# A helical minibinder against Cardiobacterium phage tail protein E

The target is phage tail protein E from Cardiobacterium, and the sequence used here may be one domain of it. Its site is a largely helical surface of alanine, leucine and isoleucine side chains, bordered by charged residues and loops.

Target sequence: MKENEAVKPRVLKLKTPIIRDDKPVHEISLREPSAGELRGIRLFDLTQGDAEAVIKLLPRISSPTLTPAEANKLALRDFARALILVAEMFALDDEDGEAAGKPSPAA

Starting minibinder: SRGERIRRALLRRLAGYAEPVRRWIRYIEEGVVSDKITVLIVEFVVTYFAIRRTLRRPGGRSRRAHRAARRLFRRLGRLHELLERLIAEEAAQ

The two are predicted to dock like this:
Amino acid sequence: MKENEAVKPRVLKLKTPIIRDDKPVHEISLREPSAGELRGIRLFDLTQGDAEAVIKLLPRISSPTLTPAEANKLALRDFARALILVAEMFALDDEDGEAAGKPSPAA
Amino acid sequence: SRGERIRRALLRRLAGYAEPVRRWIRYIEEGVVSDKITVLIVEFVVTYFAIRRTLRRPGGRSRRAHRAARRLFRRLGRLHELLERLIAEEAAQ
């Protein structure tokens, strides 16, 4: 059951902007990856918050598109939030999760 | 089934951690916690989602899944206690 909130891109407002061509990037959005975008990345690693797996994934699903070097240079606070957002995407069956307002077990 | 009842009970136990998860993610977003605490919050939140995934995927009714989830709950509980102490200590400074 993935229909609740699953299609919305998640926005990450960067506390430390990424500098690209002398211009700051203050915000990126992350969308759910397609199957092809997971190529070469173990889904288990993403669900465990594996930093290297997330750094590989971010360029494929971010808008504006990050380079691998830019993903690797994210400040700790910004990268921590990215790890959390990716882990949340891959928690599967998010119907009883944080989108429900308060935690509740399946009935 | 017995497996389904156990799975639901474990999911109810997990739900009790959802409020700290939301609160501590907010602390990272607001920038009000140190780098050390930020790393620990990430470990806590990732552990929370790992338990949910273990219990919600096919096979989540199995004894193997329940044993894995209980091991992760021990980690989640220890991280929860540690974070409550560390955050309280920083707030008192």

The binder lays its second helix along the target from Leu76 to Ala91, while its first helix meets target Ala80, Arg81 and Ile84. Every structure here, like every gain, loss or neutral result, is computed rather than measured. Each design makes replacements in the parent sequence, meaning the best binder up to that point, and is judged against it.

## The nonpolar face and its charged border

The first design is F49W, at a phenylalanine in the binder's second helix that rests on target Ala87, Glu88 and Ala91. The modelled interface deteriorates. The binder can no longer be placed with confidence, so the idea that tryptophan is too bulky is only an inference.

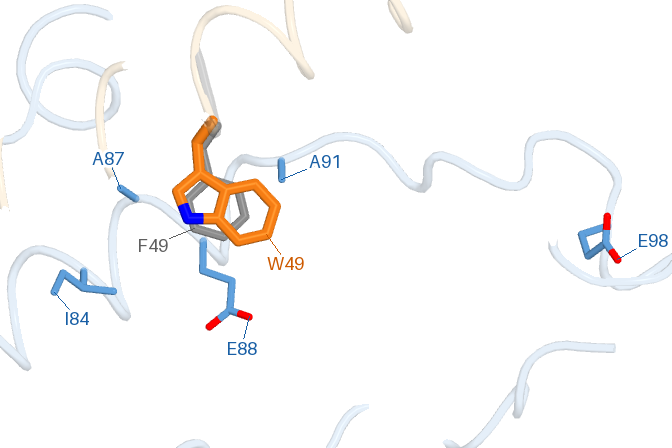
F49W is shown with the old side chain in gray, the new one in orange, and target residues including Ala87, Glu88 and Ala91 in blue. Throughout, dashed lines are the polar contacts of just the one model drawn; the text follows the consensus of the predictions, so the two can differ.

R12P replaces a first-helix arginine that has no consistent partner on the target. The modelled interface is about as good as before. The binder shifts, and Pro12 also lacks a lasting contact. Proline usually disturbs a helix, but no clear penalty appears here.

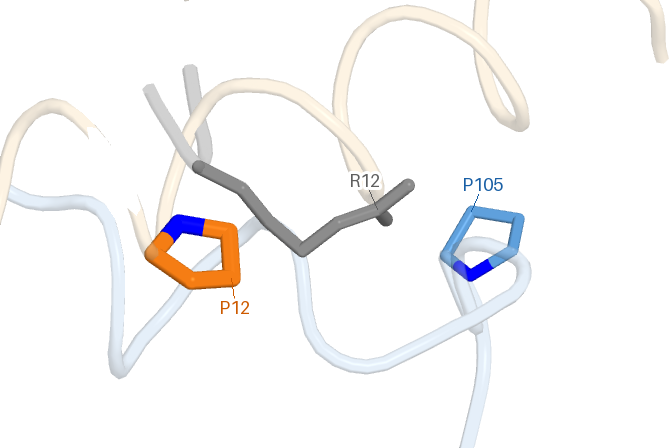
R12P is shown with target Pro105.

E29D+R52A alters two helices. Binder Glu29, in the first, forms a salt bridge with target Arg81, while binder Arg52, in the second, only grazes target Ala91 and Asp96. The modelled interface improves greatly, and this design becomes the parent sequence. In a shifted pose, Asp29 keeps the salt bridge and adds a backbone hydrogen bond with target Lys15; Ala52 just brushes target Ala91. The shorter acid may suit this basic border better, but the two contributions cannot be separated.

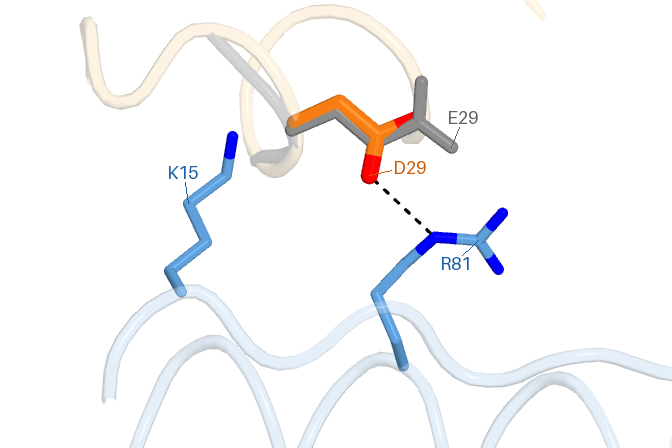
E29D is shown with target Lys15 and Arg81, the old binder laid onto the new pose.

F49W is made again in the new parent sequence, where Phe49 still covers target Ala87, Glu88 and Ala91. It is expected to hurt severely. Of those partners, Trp49 keeps only Ala91. The binder moves, bringing its Val39 onto target Leu76 and taking its Ile25 off target Arg81, which suggests that the larger ring cannot be housed without reseating the helices.

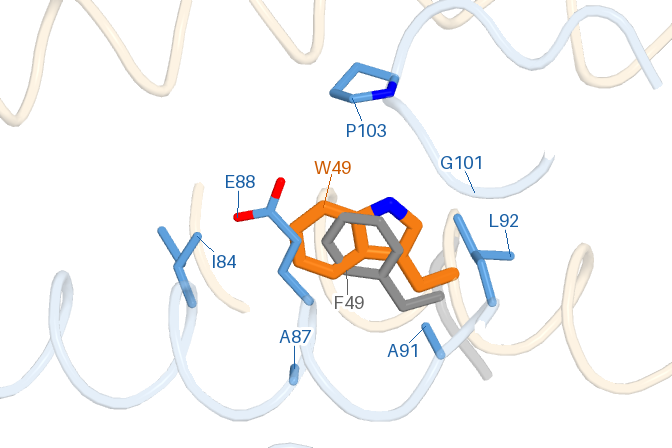
F49W is shown with target Ile84, Ala87, Glu88, Ala91 and Leu92.

Binder Arg7, changed in R7K, lies early in the first helix and makes no regular contact with the target. The expected effect is neutral. Lys7 keeps the charge and likewise finds no partner, although a change of pose brings binder Arg53 against target Ala91.

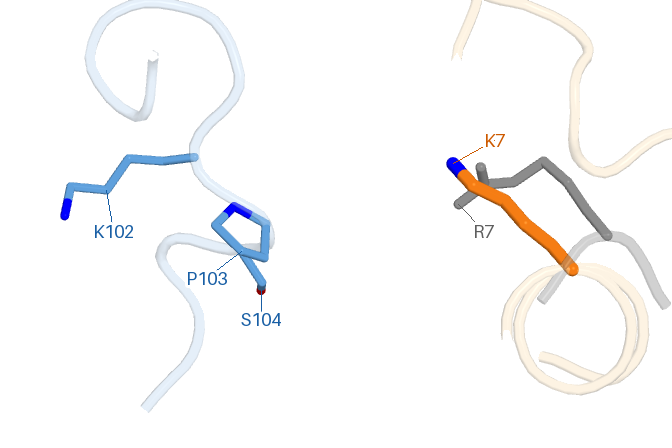
R7K is shown with target Lys102, Pro103 and Ser104.

## The second helix across target Ile84

V45A shortens a second-helix valine that sits against target Ile84. The modelled interface improves, and the replacement is carried forward. Ala45 touches the same isoleucine, so the contacts alone do not explain the gain. Alanine favors a helix more than valine does, and it may also leave more room for the branched target side chain.

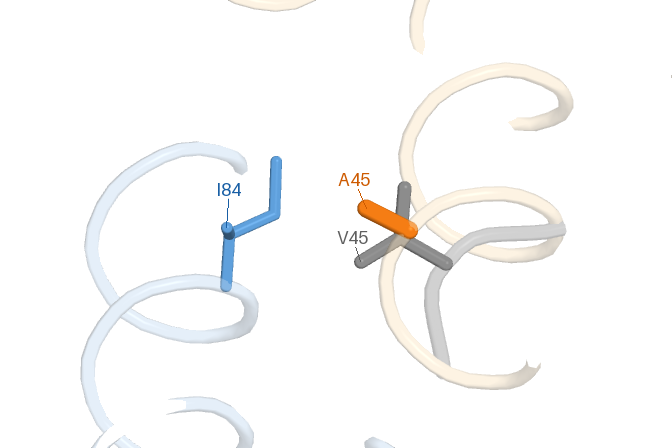
V45A is shown with target Ile84.

Farther along that helix, R53A removes an arginine that leans on target Thr47 and hydrogen-bonds to the backbone of target Phe90. The modelled interface neither improves nor deteriorates appreciably, and Arg53 stays. Ala53 only skims target Phe90 and Ala91. The lost hydrogen bond may be worth little because water can satisfy the same groups.

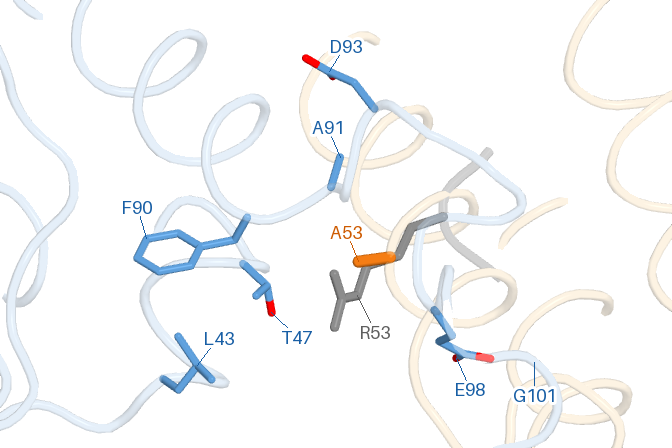
R53A is shown with target Leu43, Thr47, Phe90 and Ala91.

V42A trims the binder valine that meets target Ala80, Leu83 and Ile84. This replacement is expected to help, and it joins the parent sequence. Ala42 keeps Ala80 and Ile84 but gives up Leu83. As the binder resettles, its Val46 takes over that leucine, its Thr38 reaches target Arg77 and its Val39 meets target Leu76. A smaller central residue probably lets the neighboring turns lie closer to the target.

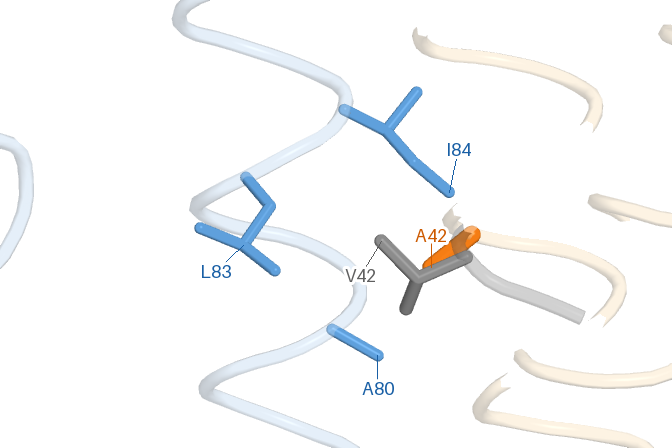
V42A is shown with target Ala80, Leu83 and Ile84.

## The side chains flanking the central contact

F49Y adds a hydroxyl to the binder ring lying over target Ala87, Glu88 and Ala91. The modelled interface holds level, and phenylalanine is retained. Tyr49 has the same partners, as might be expected when the six-membered ring is preserved.

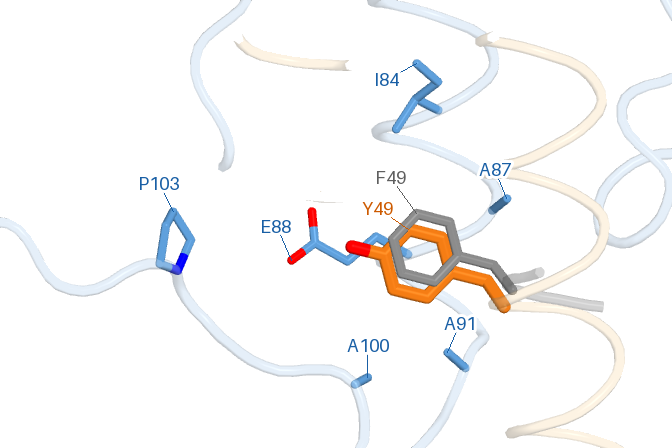
F49Y is shown with target Ile84, Ala87, Glu88 and Ala91.

In L11T+I25Y both replacements fall in the first helix, where Leu11 has no stable target contact and Ile25 nestles against target Arg81 and Ile84. The modelled interface deteriorates sharply. Thr11 grazes target Ala99 and Tyr25 keeps the isoleucine's partners, but binder Val46 loses target Leu83. Tyrosine may crowd the interface, or threonine may weaken the binder's fold; this design cannot distinguish the two.

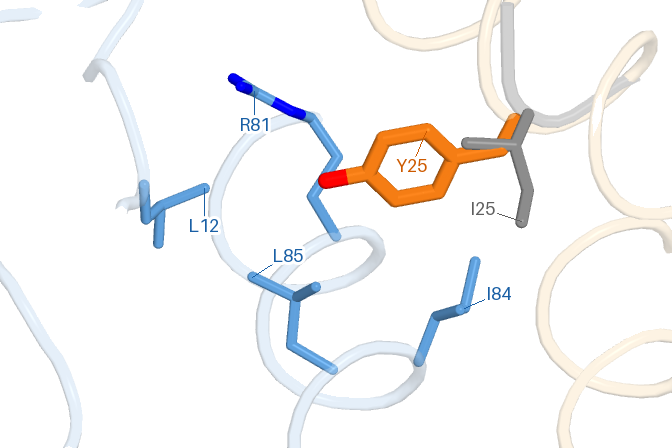
I25Y is shown with target Leu12, Arg81, Ile84 and Leu85.

F49L puts an aliphatic side chain in place of the ring on target Ala87, Glu88 and Ala91. The change is expected to hurt. Leu49 falls short of Ala91, binder Ile25 loses target Arg81, and binder Val46 loses target Gly49 and Leu83. Hydrophobicity alone seems insufficient without the ring's reach and flat face.

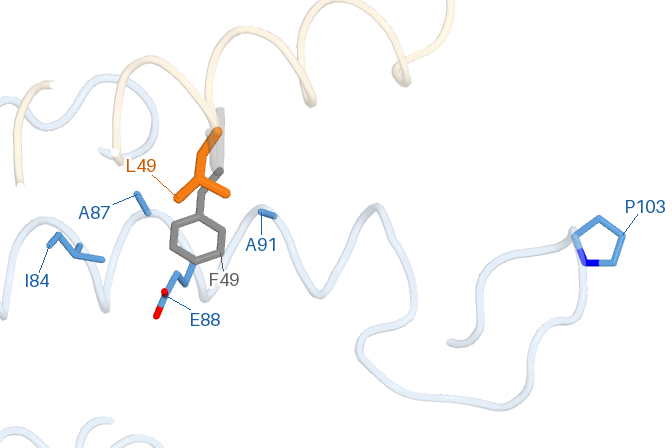
F49L is shown with target Ile84, Ala87, Glu88 and Ala91.

With alanines now at binder positions 42 and 45, F49W again replaces the phenylalanine touching target Ala87, Glu88 and Ala91. A large deterioration of the modelled interface follows. Trp49 keeps these partners and adds target Ile84, while binder Arg53 gains target Leu92. In the altered pose, however, binder Ala45 leaves Ile84, and binder Ile25 and Asp29 no longer press against target Arg81. The indole apparently gains local contact at the expense of the wider fit.

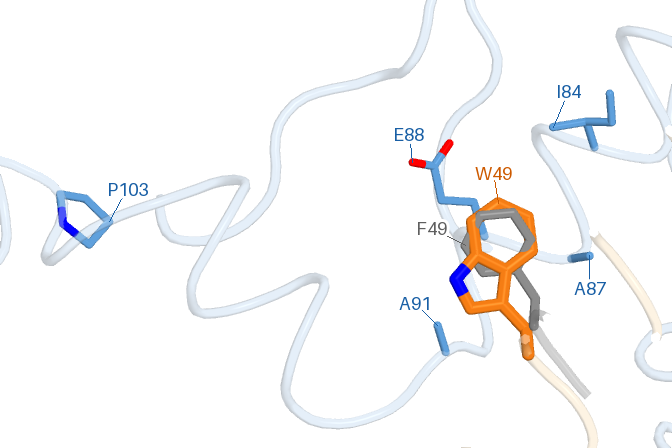
F49W is shown with target Ile84, Ala87, Glu88, Ala91 and Pro103.

## The basic patch at target Lys15 and Arg81

D29I+A52E removes one acid from the binder and introduces another. Asp29 holds the salt bridge to target Arg81 and the backbone hydrogen bond with target Lys15, whereas Ala52 scarcely reaches target Ala91. Together the replacements are expected to hurt badly. Ile29 still touches Arg81 but makes neither polar interaction, and Glu52 remains marginal. The pose changes, and binder Ile25 also parts from Arg81. Loss of the charge pair is a likely contributor.

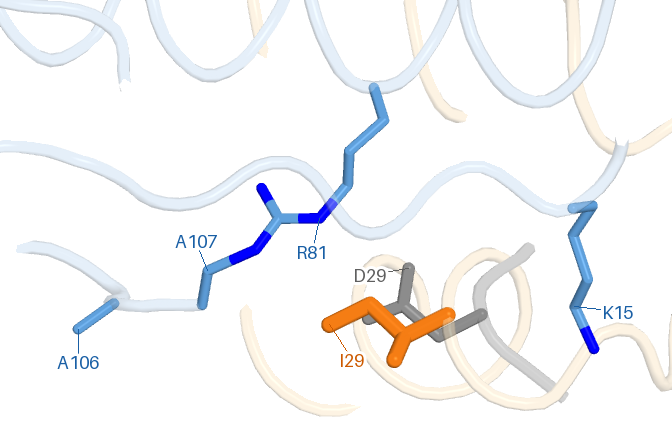
D29I is shown with target Lys15, Arg81, Ala106 and Ala107.

D29I+R75K pairs the same replacement of Asp29 with one in the third helix, where Arg75 lightly touches target Gln48. The modelled interface deteriorates. Ile29 again lacks both polar interactions, Lys75 has no lasting contact, and binder Ile25 trades target Arg81 for Pro105. Both designs point to the value of an acid at position 29, although neither tests D29I alone.

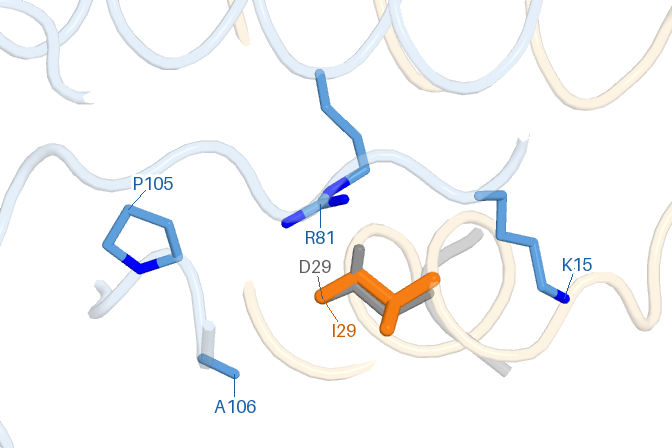
D29I is shown with target Lys15, Arg81, Pro105 and Ala106.

## Along the second helix, from target Leu76 to Leu92

T38I+V39I changes neighbors early in the second helix, which rest on target Arg77 and Leu76 respectively. The pair is expected neither to help nor to hurt, and it is not kept. Each isoleucine retains its predecessor's partner, and binder Ile28 gains a backbone hydrogen bond with target Arg77. Both positions appear to accept a somewhat larger beta-branched side chain.

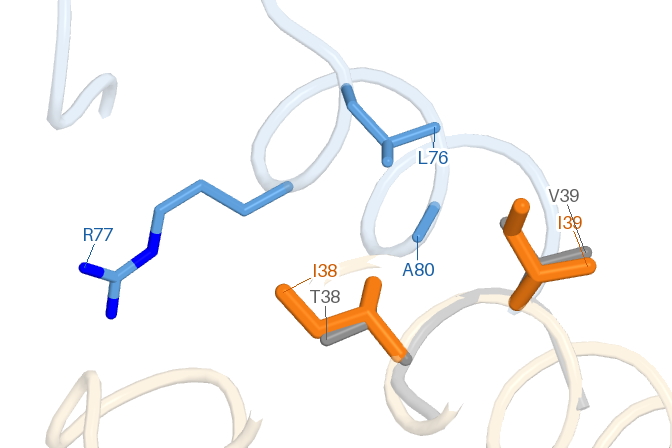
T38I+V39I is shown with target Leu76, Arg77 and Ala80.

At the helix's other end, R56Y replaces an arginine that lies against target Leu92 and hydrogen-bonds to its backbone. The quality of the modelled interface is essentially unchanged. Tyr56 makes only glancing contact with target Pro103, and the binder moves so that its Thr38 leaves target Arg77. The arginine's hold on the loop seems dispensable.

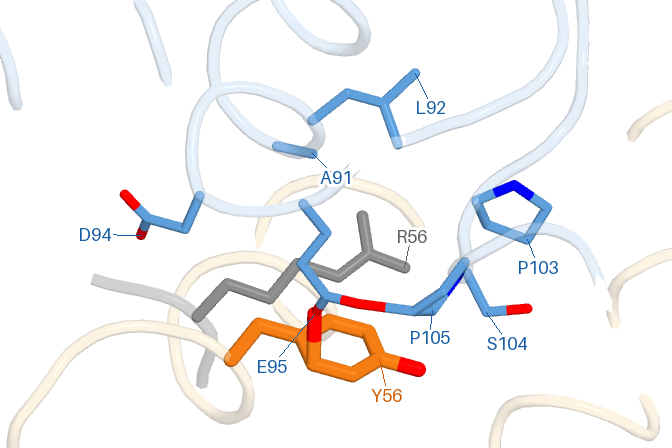
R56Y is shown with target Ala91, Leu92, Asp94 and Pro103.

T38Q lengthens the binder side chain that meets target Arg77. The modelled interface deteriorates markedly. Gln38 still touches Arg77 in a shifted pose, so the contacts offer no clear cause. Since threonine and isoleucine both serve here, a beta-branched shape may matter more than polarity.

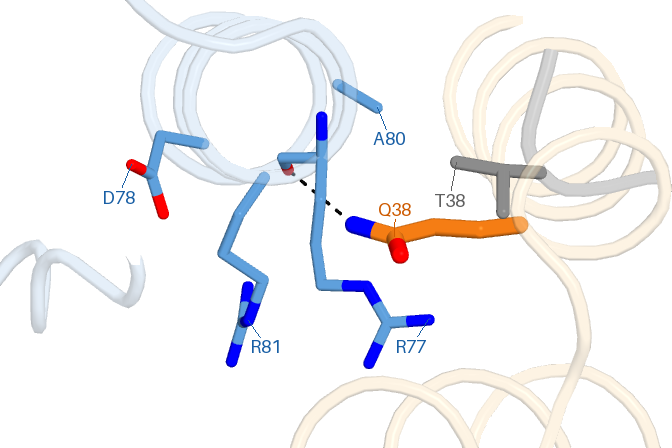
T38Q is shown with target Arg77, Asp78, Ala80 and Arg81.

V39I+F49L replaces the binder valine on target Leu76 and the phenylalanine on target Ala87, Glu88 and Ala91. This combination is expected to hurt. Ile39 keeps Leu76, but Leu49 misses Ala91, and binder Ile25, Asp35 and Val46 lose target Arg81, Leu76 and Gly49 respectively. F49L is the likelier cause, because it is also unfavorable alone.

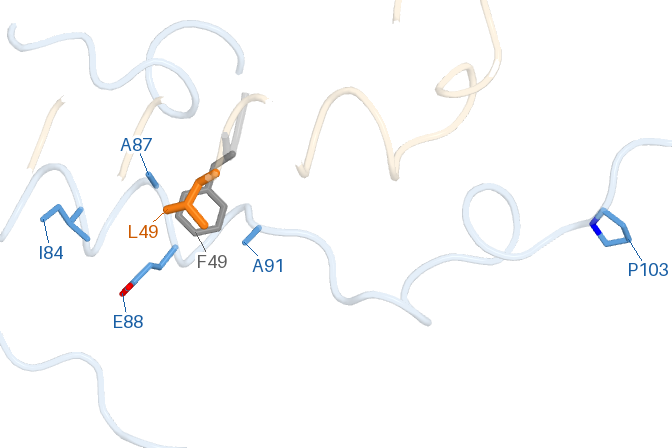
F49L is shown with target Ile84, Ala87, Glu88 and Ala91.

## The interface as a whole

The best design carries E29D+V42A+V45A+R52A. Its interface is predicted with confidence and improves greatly on that of the starting minibinder.

Final sequence: SRGERIRRALLRRLAGYAEPVRRWIRYIDEGVVSDKITVLIAEFAVTYFAIARTLRRPGGRSRRAHRAARRLFRRLGRLHELLERLIAEEAAQ

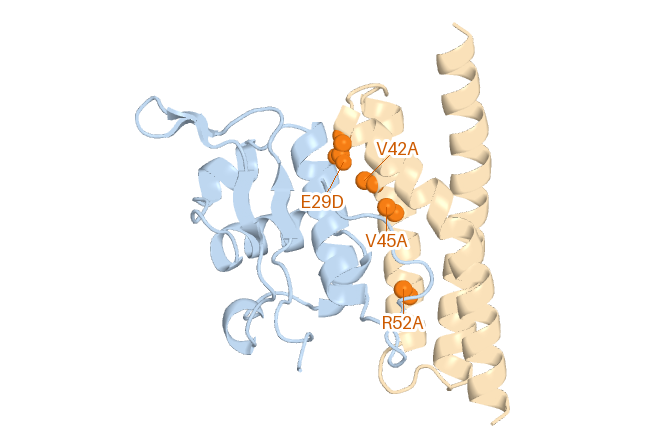
The final complex is shown with the target in pale blue, the binder in pale orange and the side chains that differ from the start as orange spheres.

The predictions favor a helix that is small where it crosses target Ile84 and aromatic where it meets target Ala87 and Ala91. That means alanine rather than valine at binder positions 42 and 45, and phenylalanine or tyrosine at 49. Binder Ile25, Val39 and Val46 complete the nonpolar contact. At the basic border, the favored designs carry aspartate at binder position 29, facing target Lys15 and Arg81, and a beta-branched residue at 38, against target Arg77.

The predictions disfavor tryptophan or leucine at binder position 49 and glutamine at 38. Isoleucine at 29 and tyrosine at 25 are also suspect, though both appear only alongside other replacements. Binder Arg53 and Arg56 can each be replaced at little expected cost despite their hydrogen bonds, so the modelled interface appears to depend mainly on a close central fit and the charge pair beside it.